Fitting an antibody to an arginine-bearing helix

An arginine juts from a short helix of the target, with a second arginine one turn along and an oily loop just before it. The target is a DUF3489 domain-containing protein from Rhodospirillales, and the binder is an antibody Fv, numbered sequentially along each chain. All structures and effects on binding here came from computation, and none was measured.

Target sequence: MAPPPEKKDRRPRDSKQAQLIAMLKRPQGASINEIVSSFGWLPRTARGAIAGALKKKLGLNIVSEKIDSRRIYRIKE

Starting design: VH: EVQLLESGGGLVQPGGSLRLSCAASGFTFGNDAIMWVRQAPGKGLEWVSGIYVRDDIIVYADSVKGRFTISRDNSKNTLYLQMNSLRAEDTAVYYCAYQKDPETDPRGIDIWGQGTMVTVSS VL: DIQMTQSPSTLSASVGDRVTITCRASQSVKDYFAWYQQKPGKAPKLLIYKASSLASGVPSRFSGSGSGTEFTLTISSLQPDDFATYYCQQSYKIPTFGQGTKVEIK

Here is the predicted structure of the unmutated complex.
């Protein structure tokens, strides 16, 4: 019997990656602080996920800009 | 000489509060991490909270979220830990600790203070 | 939270012995991993960072290996100064330490 039709198409680890993608697709994007808080990661881990997993491996177009002294990351379609 | 010196420990009853200080000498904080690590008597090490200076990001261990507040004063090279709603399991030596450049050259926690004892007892 | 489990909890050894301590993480921490030495009444001292890099001033008889979930600290020839407790630590998520390994004189 196949696994459930996957309302989500990902395993638990991939589920955190999917959650990160969803955060960065929001109109307001996300700061490293928000990502750290949401996932229990350290800043190095959060930046590694953006640069390595999302940008390099998945090829996502990730931009950032400084807003109110914080860097906000977003996925640009 | 590079040193961290903790102060503010003592005896307090459950539900009470204490504020710990950590004075830095011989260096100034930069793109680094400064943090508190504790050790209950006869037990192992437990990371409590840290400030990652690059983005002023604060992280807490789940055991202290909502009760402890970490902060710093760069003009005095001082790290603080405000501890509220203290419990017996918070009894420990509290170390101030420092990690240079945790993102580009993460060398672990290489500078430690000598610790200050906090005892939470009825 | 990532649990770090050290083995053994206590180890008796003689000067000159080769000592090996292992640490297992409950999930991958990549190379976000360090070893510390602690003597009674003293703060911990960093030995190894990034799983295998020797910290400044640490003797070359100390070495670290591993990645992901399995890590090893080796002391190639134990010296009197090495009788201490050793802790592993991950920094992939909120940092957590192993329970410690006490190395005692036989």
């Amino acid at each position: 019997m196949a696994p459930p039709p996957e309302k989500k198409d990902r395993r638990p680890r991939d589920s955190k990656q999917a959650q990160l993608i969803a955060m960065l697709k929001r109109p307001q994007g996300a700061s490293i602080n928000e990502i750290v808080s949401s996932f229990g990661w350290l800043p190095r881990t959060a930046r590694g996920a953006i640069a390595g997993a999302l940008k390099k491996k998945l090829g996502l177009n990730i931009v950032s800009e400084k807003i109110d002294s914080r860097r906000i990351y977003r996925i640009k379609e | 000489e590079v040193q961290l010196l903790e102060s503010g420990g003592g005896l307090v009853q459950p539900g009470g509060s204490l504020r710990l200080s950590c004075a830095a000498s011989g260096f100034t904080f930069g793109n680094d991490a400064i943090m508190w690590v504790r050790q209950a008597p006869g037990k192992g090490l437990e990371w409590v909270s840290g400030i990652y200076v690059r983005d002023d990001i604060i992280v807490y261990a789940d055991s202290v979220k909502g009760r402890f507040t970490i902060s710093r004063d760069n003009s005095k090279n001082t790290l603080y830990l405000q501890m509220n709603s203290l419990r017996a399991e918070d009894t420990a030596v509290y170390y101030c600790a420092y990690q240079k450049d945790p993102e580009t050259d993460p060398r672990g926690i290489d500078i430690w203070g000598q610790g200050t004892m906090v005892t939470v007892s009825s | 939270d990532i649990q770090m489990t050290q083995s053994p909890s206590t180890l008796s050894a003689s000067v000159g012995d080769r000592v090996t301590i292992t640490c297992r993480a409950s999930q991958s921490v990549k190379d976000y991993f360090a070893w510390y030495q602690q003597k009674p009444g003293k703060a911990p001292k960093l030995l190894i960072y990034k799983a295998s890099s020797l910290a400044s001033g640490v003797p070359s008889r100390f070495s670290g290996s591993g990645s992901g979930t399995e890590f090893t600290l080796t002391i190639s020839s134990l010296q009197p100064d090495d009788f201490a407790t050793y802790y592993c630590q991950q920094s992939y998520k909120i940092p957590t330490f192993g329970q410690g390994t006490k190395v005692e004189i036989k």

At the start, the heavy chain's second and third binding loops, CDR-H2 and CDR-H3, flanked the target's Arg47. CDR-H3 and light CDR-L1 met its neighbour Arg44, while light CDR-L3 lay along the target's Trp41, Leu42 and Thr45.

The first candidate was heavy E103R, in CDR-H3. Glu103 had rested against both target arginines and formed a salt bridge with Arg47. Predicted affinity was far lower, and the model could not place the antibody reliably. A positive charge beside two arginines was probably repelled.

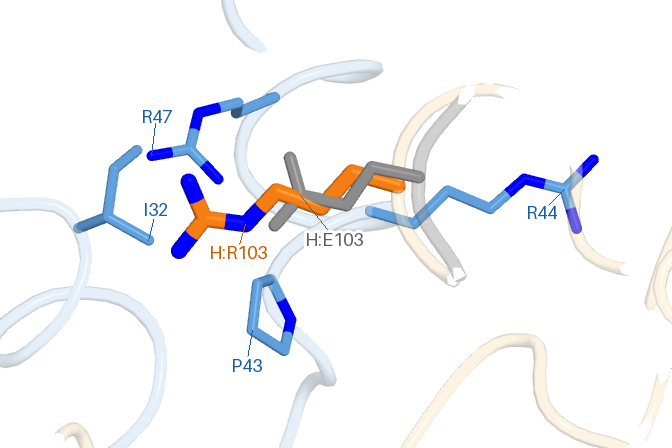
Heavy E103R overlaid on the earlier pose near Arg44 and Arg47, with the old side chain gray, the new one orange and target residues blue. Each close-up shows one of several predicted models, with close polar atoms joined by dashes; the text counts only contacts that most of the models share.

Next came heavy R54W + P106T with light Y32K + P95S. Heavy Arg54 had lain against the like-charged target Arg47, and Pro106 against Arg44. Light Tyr32 had touched the target's Arg44 and Thr45, and Pro95 its Leu42. Computed binding went down sharply, leaving no trustworthy structure and no way to apportion the loss.

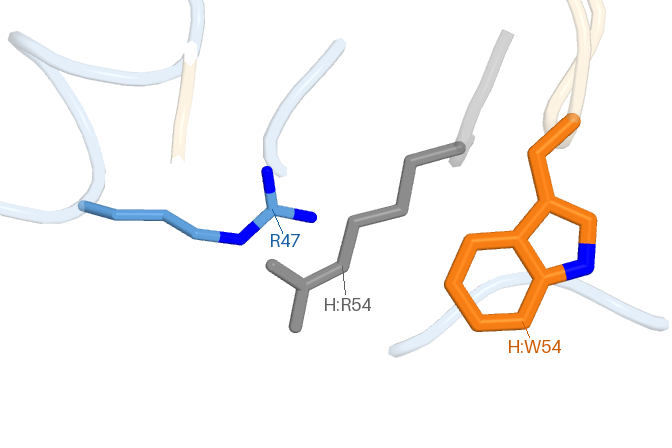
Heavy R54W overlaid on the earlier pose beside target Arg47.

Light I94R replaced a CDR-L3 isoleucine that only grazed target Gly40. It was a much poorer predicted binder, with no settled position on the target. So faint a contact hardly explains that, though extra positive charge may have been unwelcome.

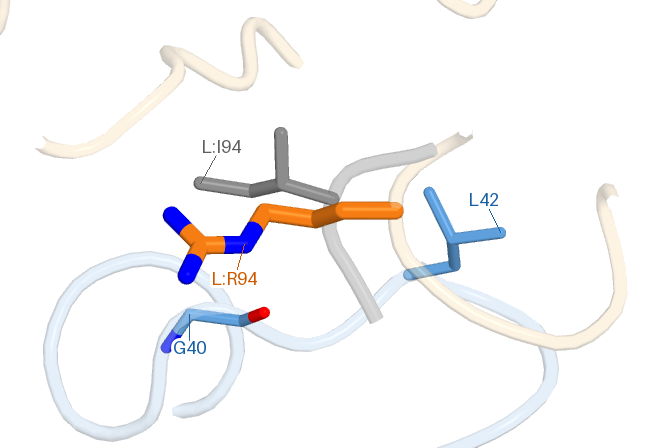
Light I94R near target Gly40 and Leu42.

Heavy E103Y put an aromatic ring in place of the glutamate paired with target Arg47. The modelled interaction got much weaker, and the arrangement became uncertain. The design may have depended on that salt bridge at this stage.

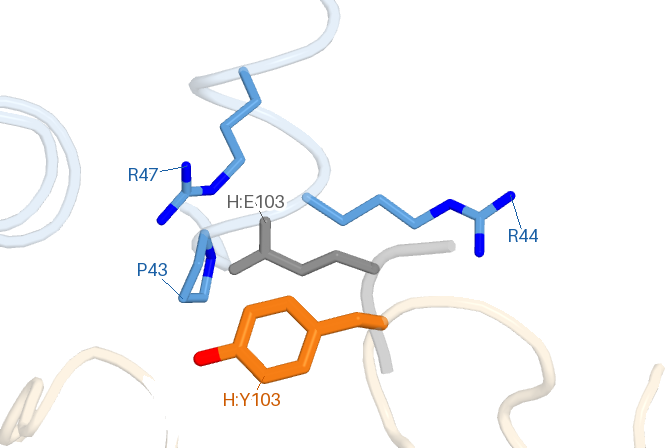
Heavy E103Y near target Pro43, Arg44 and Arg47.

Heavy T104V changed a CDR-H3 threonine that had no consistent partner. It was predicted to stabilize the complex and became the working design. The valine settled against target Arg47 and Gly48, and heavy Asp101 gained salt bridges to both arginines, although heavy Glu103 and Ile57 each lost some packing. Exchanging a hydroxyl for a methyl probably suited the flat helix surface at the glycine and helped reseat the loop.

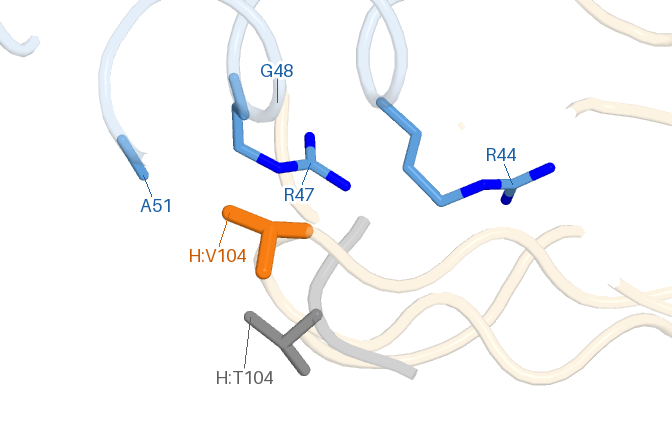
Heavy T104V near target Arg47, Gly48 and Ala51, with the old binder overlaid on the new pose.

Heavy D55E + K100R + R107Y then arrived with light Y32W. Heavy Asp55, in CDR-H2, had paired with target Arg47 and touched Ile32 and Pro43. Heavy Lys100 and Arg107 had skimmed target Arg44, and light Tyr32 had met Thr45. Predicted affinity was much lower, with no dependable model of the complex. Larger side chains may have crowded the site, but none was tested alone.

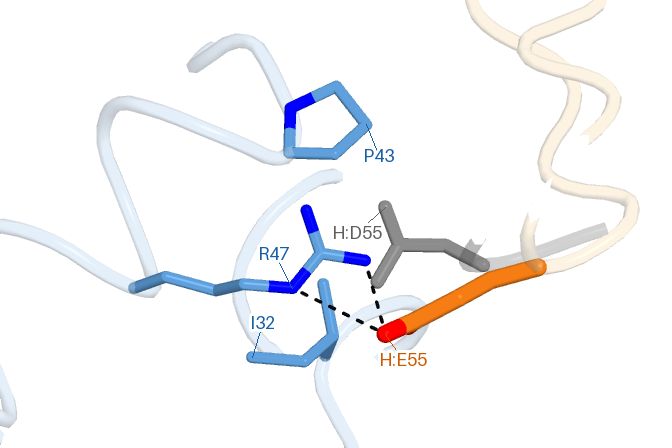
Heavy D55E near target Ile32, Pro43 and Arg47.

Light Y92F removed the hydroxyl from a CDR-L3 tyrosine that leaned on target Trp41 and Thr45, its backbone hydrogen bonded to Leu42 and Thr45. Computed binding went up, and the substitution was kept. Phenylalanine preserved all those contacts, while heavy Val104 drew away from target Arg47. The contacts did not explain the gain; perhaps the plain ring was easier to bury.

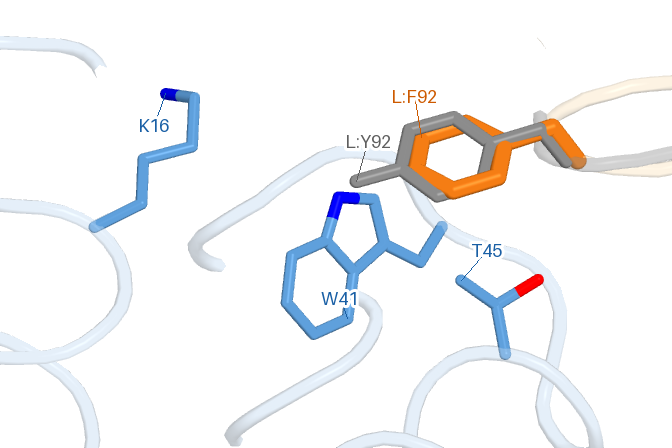
Light Y92F near target Lys16, Trp41 and Thr45.

Another candidate combined heavy A33D + R107L with light K30S + P95I. Heavy Ala33, in CDR-H1, and light Lys30 had no regular partners. Heavy Arg107 had by then formed a backbone hydrogen bond with target Arg44, and light Pro95 touched Leu42. The set was predicted to destabilize the complex. Heavy Asp33 bridged to target Arg44 and light Ile95 still reached Leu42, but backbone hydrogen bonds from heavy positions 102 and 107 to the arginines disappeared, possibly outweighing the new bridge.

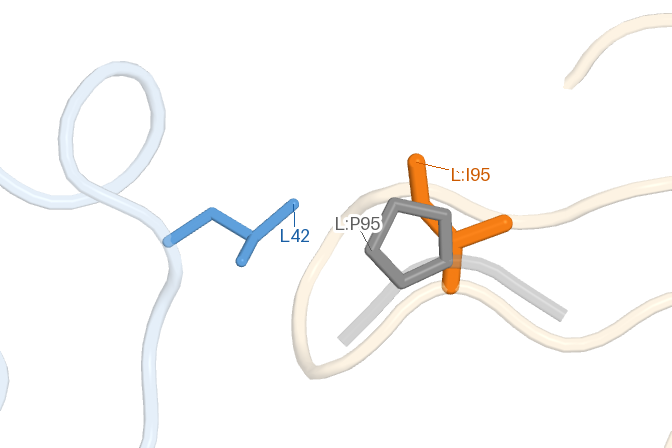
Light P95I beside target Leu42.

Heavy A33D was also tried alone, again replacing an alanine that stood clear of the target. This was a poorer predicted binder. The aspartate found no lasting partner. Heavy Glu103 regained a salt bridge to target Arg47, but Asp101 lost its own, and backbone hydrogen bonds to that arginine went too. The unpaired charge seems to have disturbed CDR-H3.

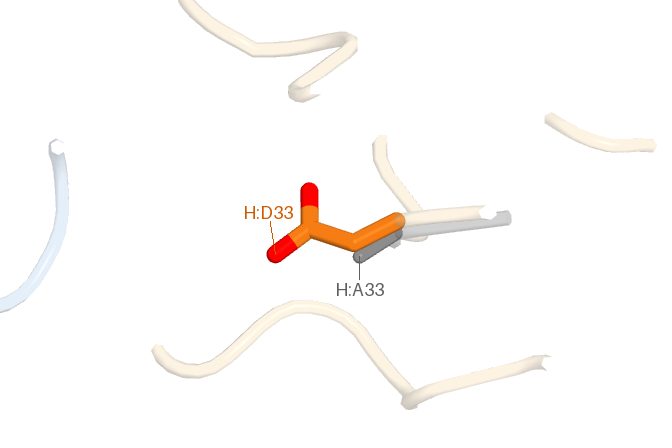
Heavy A33D, with no target residue close enough to draw.

Heavy E103D shortened a glutamate whose contact was now a backbone hydrogen bond with target Arg47. The modelled interaction got weaker. The aspartate made a salt bridge to Arg47 and a hydrogen bond to the backbone of Arg44, while heavy Arg107 lost its bond to Arg44. That loss may have counted for more than the gains.

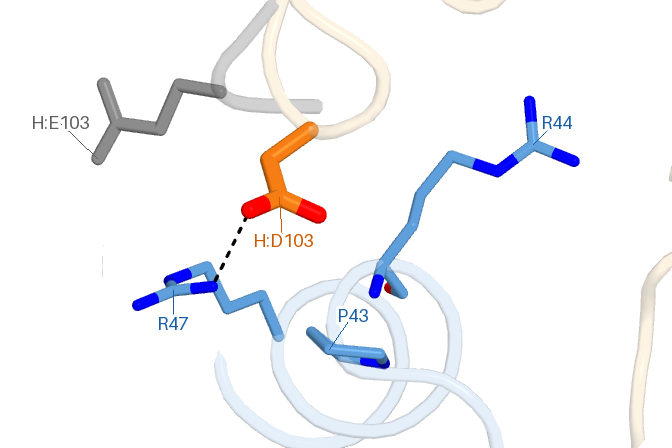
Heavy E103D near target Arg44 and Arg47, with the old binder overlaid on the new pose.

Heavy P102A + E103R + R107N was paired with light Y32F. The heavy residues had made backbone hydrogen bonds with the target arginines, and light Tyr32 had touched Thr45. Computed binding went far down, and no clear binding mode emerged. E103R, unfavorable earlier on its own, was a plausible contributor.

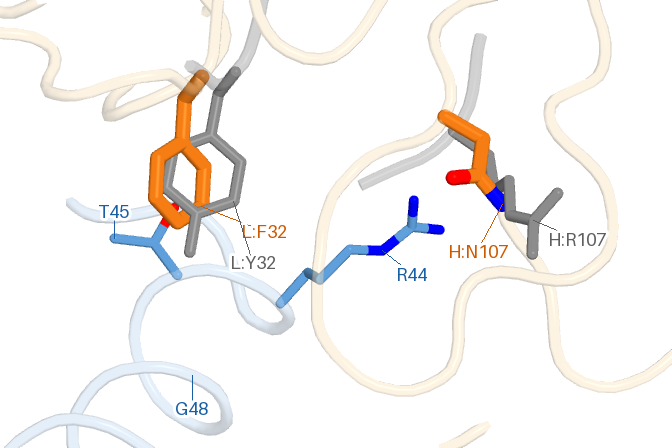
Light Y32F and heavy R107N near target Arg44, Thr45 and Gly48.

Heavy D105E lengthened a CDR-H3 acid at the fringe of target Arg44. Predicted affinity was essentially unchanged, so the working design stayed. The glutamate remained just as peripheral, which probably made its extra reach irrelevant.

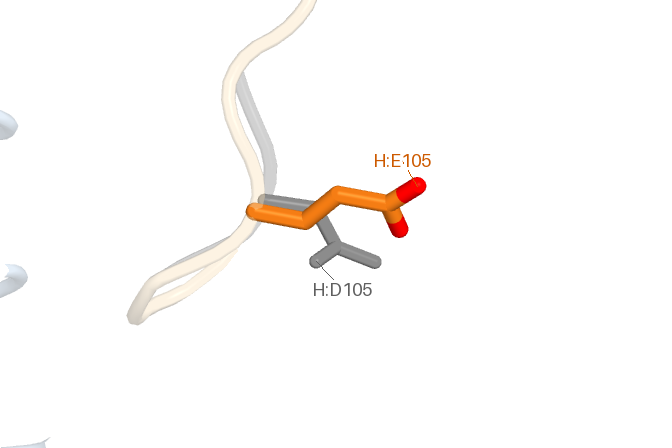
Heavy D105E, with no target residue within drawing range.

Heavy D55N neutralized the aspartate that paired with target Arg47 beside Ile32 and Pro43. It was predicted to destabilize the complex severely, and the antibody's placement became doubtful. Asparagine is nearly the same shape, so the lost charge was the likely cause.

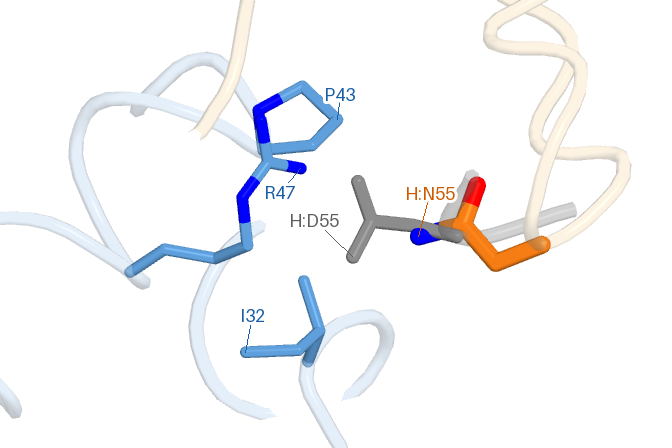
Heavy D55N overlaid on the earlier pose near target Ile32, Pro43 and Arg47.

Heavy A33D + Q99E + E103D came with light S91E. Heavy Ala33 had been out of contact, Gln99 in CDR-H3 had brushed target Arg44, and Glu103 had its backbone bond with Arg47. Light Ser91, in CDR-L3, had hydrogen bonded to target Arg44. The modelled interaction got stronger, making this the working design.

Heavy Asp33, heavy Glu99 and light Glu91 all formed salt bridges with target Arg44, and heavy Asp103 formed one with Arg47. Heavy Val104 lay against Arg47 and Gly48 again, though heavy Pro102 and Arg107 lost their backbone bonds. Surrounding Arg44 with acids probably helped, but the credit belonged to the set: A33D and E103D had each lowered predicted affinity alone.

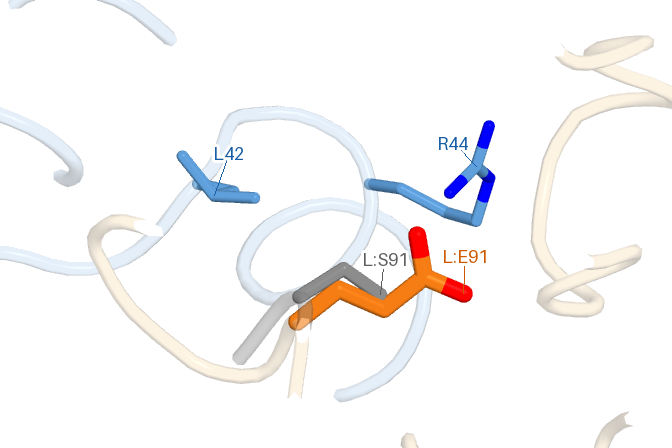
Light S91E near target Leu42 and Arg44.

Heavy D103Y replaced the aspartate that now held target Arg47 through a salt bridge and a backbone hydrogen bond. Computed binding held about level, and the substitution was not adopted. Tyrosine kept the backbone bond, lay against Arg47 and hydrogen bonded to target Tyr73, while heavy Pro106 left Arg44. Tyrosine had fared badly here in the starting design; the new contacts and the acids now engaging the arginines may have made this charge dispensable.

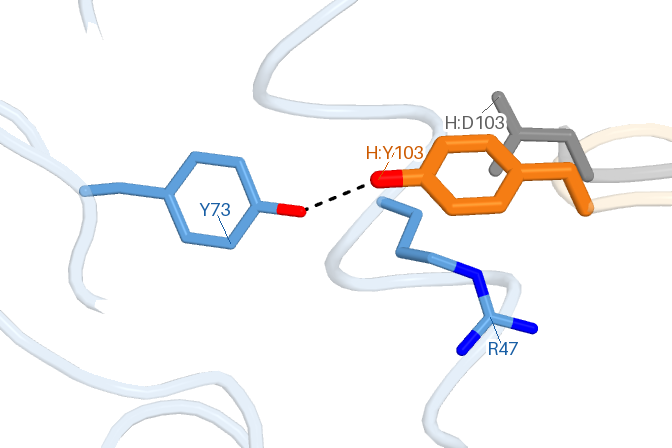
Heavy D103Y beside target Arg47 and Tyr73.

Heavy D33N + Y52L was combined with light F92R + I94S. Heavy Asp33 had bridged to target Arg44, and Tyr52 had covered Leu42 and Pro43. Light Phe92 had rested on target Trp41 and Thr45, with Ile94 just reaching Gly40 and Leu42. The result was a far poorer predicted binder that could not be positioned convincingly. Losing an acid and two rings while adding an arginine offered several possible causes.

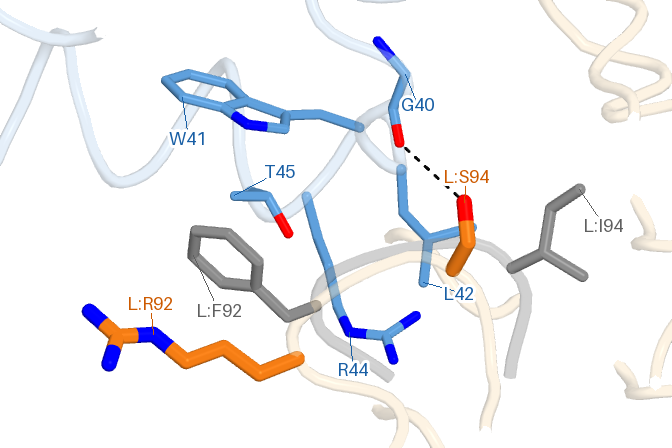
Light F92R + I94S near target Trp41, Leu42, Arg44 and Thr45.

The best design overall carried heavy A33D + Q99E + E103D + T104V and light S91E + Y92F. Its predicted affinity was far higher than at the start, and its interface was modelled with confidence.

Final design: VH: EVQLLESGGGLVQPGGSLRLSCAASGFTFGNDDIMWVRQAPGKGLEWVSGIYVRDDIIVYADSVKGRFTISRDNSKNTLYLQMNSLRAEDTAVYYCAYEKDPDVDPRGIDIWGQGTMVTVSS VL: DIQMTQSPSTLSASVGDRVTITCRASQSVKDYFAWYQQKPGKAPKLLIYKASSLASGVPSRFSGSGSGTEFTLTISSLQPDDFATYYCQQEFKIPTFGQGTKVEIK

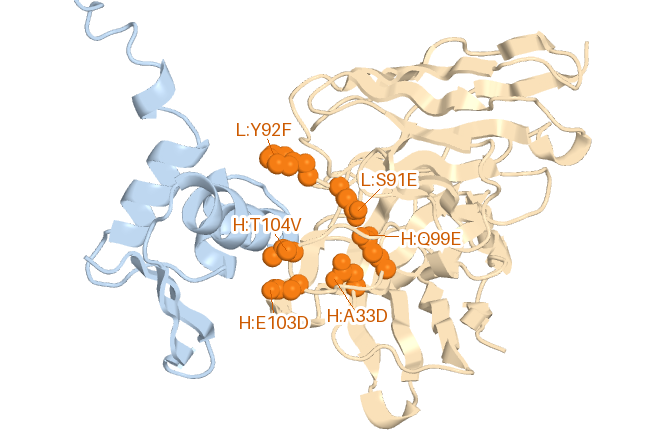
The final complex, with the target pale blue, the binder pale orange and changed side chains as orange spheres.

The predictions favor a binder that meets the target's arginines with well-placed acids: heavy Asp33, heavy Glu99 and light Glu91 at Arg44, heavy Asp55 at Arg47, and heavy Asp101 between them. Heavy 103 can hold aspartate or tyrosine once that network exists. They also favor a small hydrophobic residue at heavy 104, against target Gly48, and phenylalanine at light 92, against Trp41 and Thr45. Heavy Tyr52 and Ile57 and light Tyr32 and Pro95 supply further packing, though none was varied alone.

The predictions argue against arginine at heavy 103 or light 94, against neutralizing heavy Asp55, and against assuming that any extra acid will help. Acids at heavy 33 and 103 improved computed binding only as part of a larger set, so charges here are best judged together.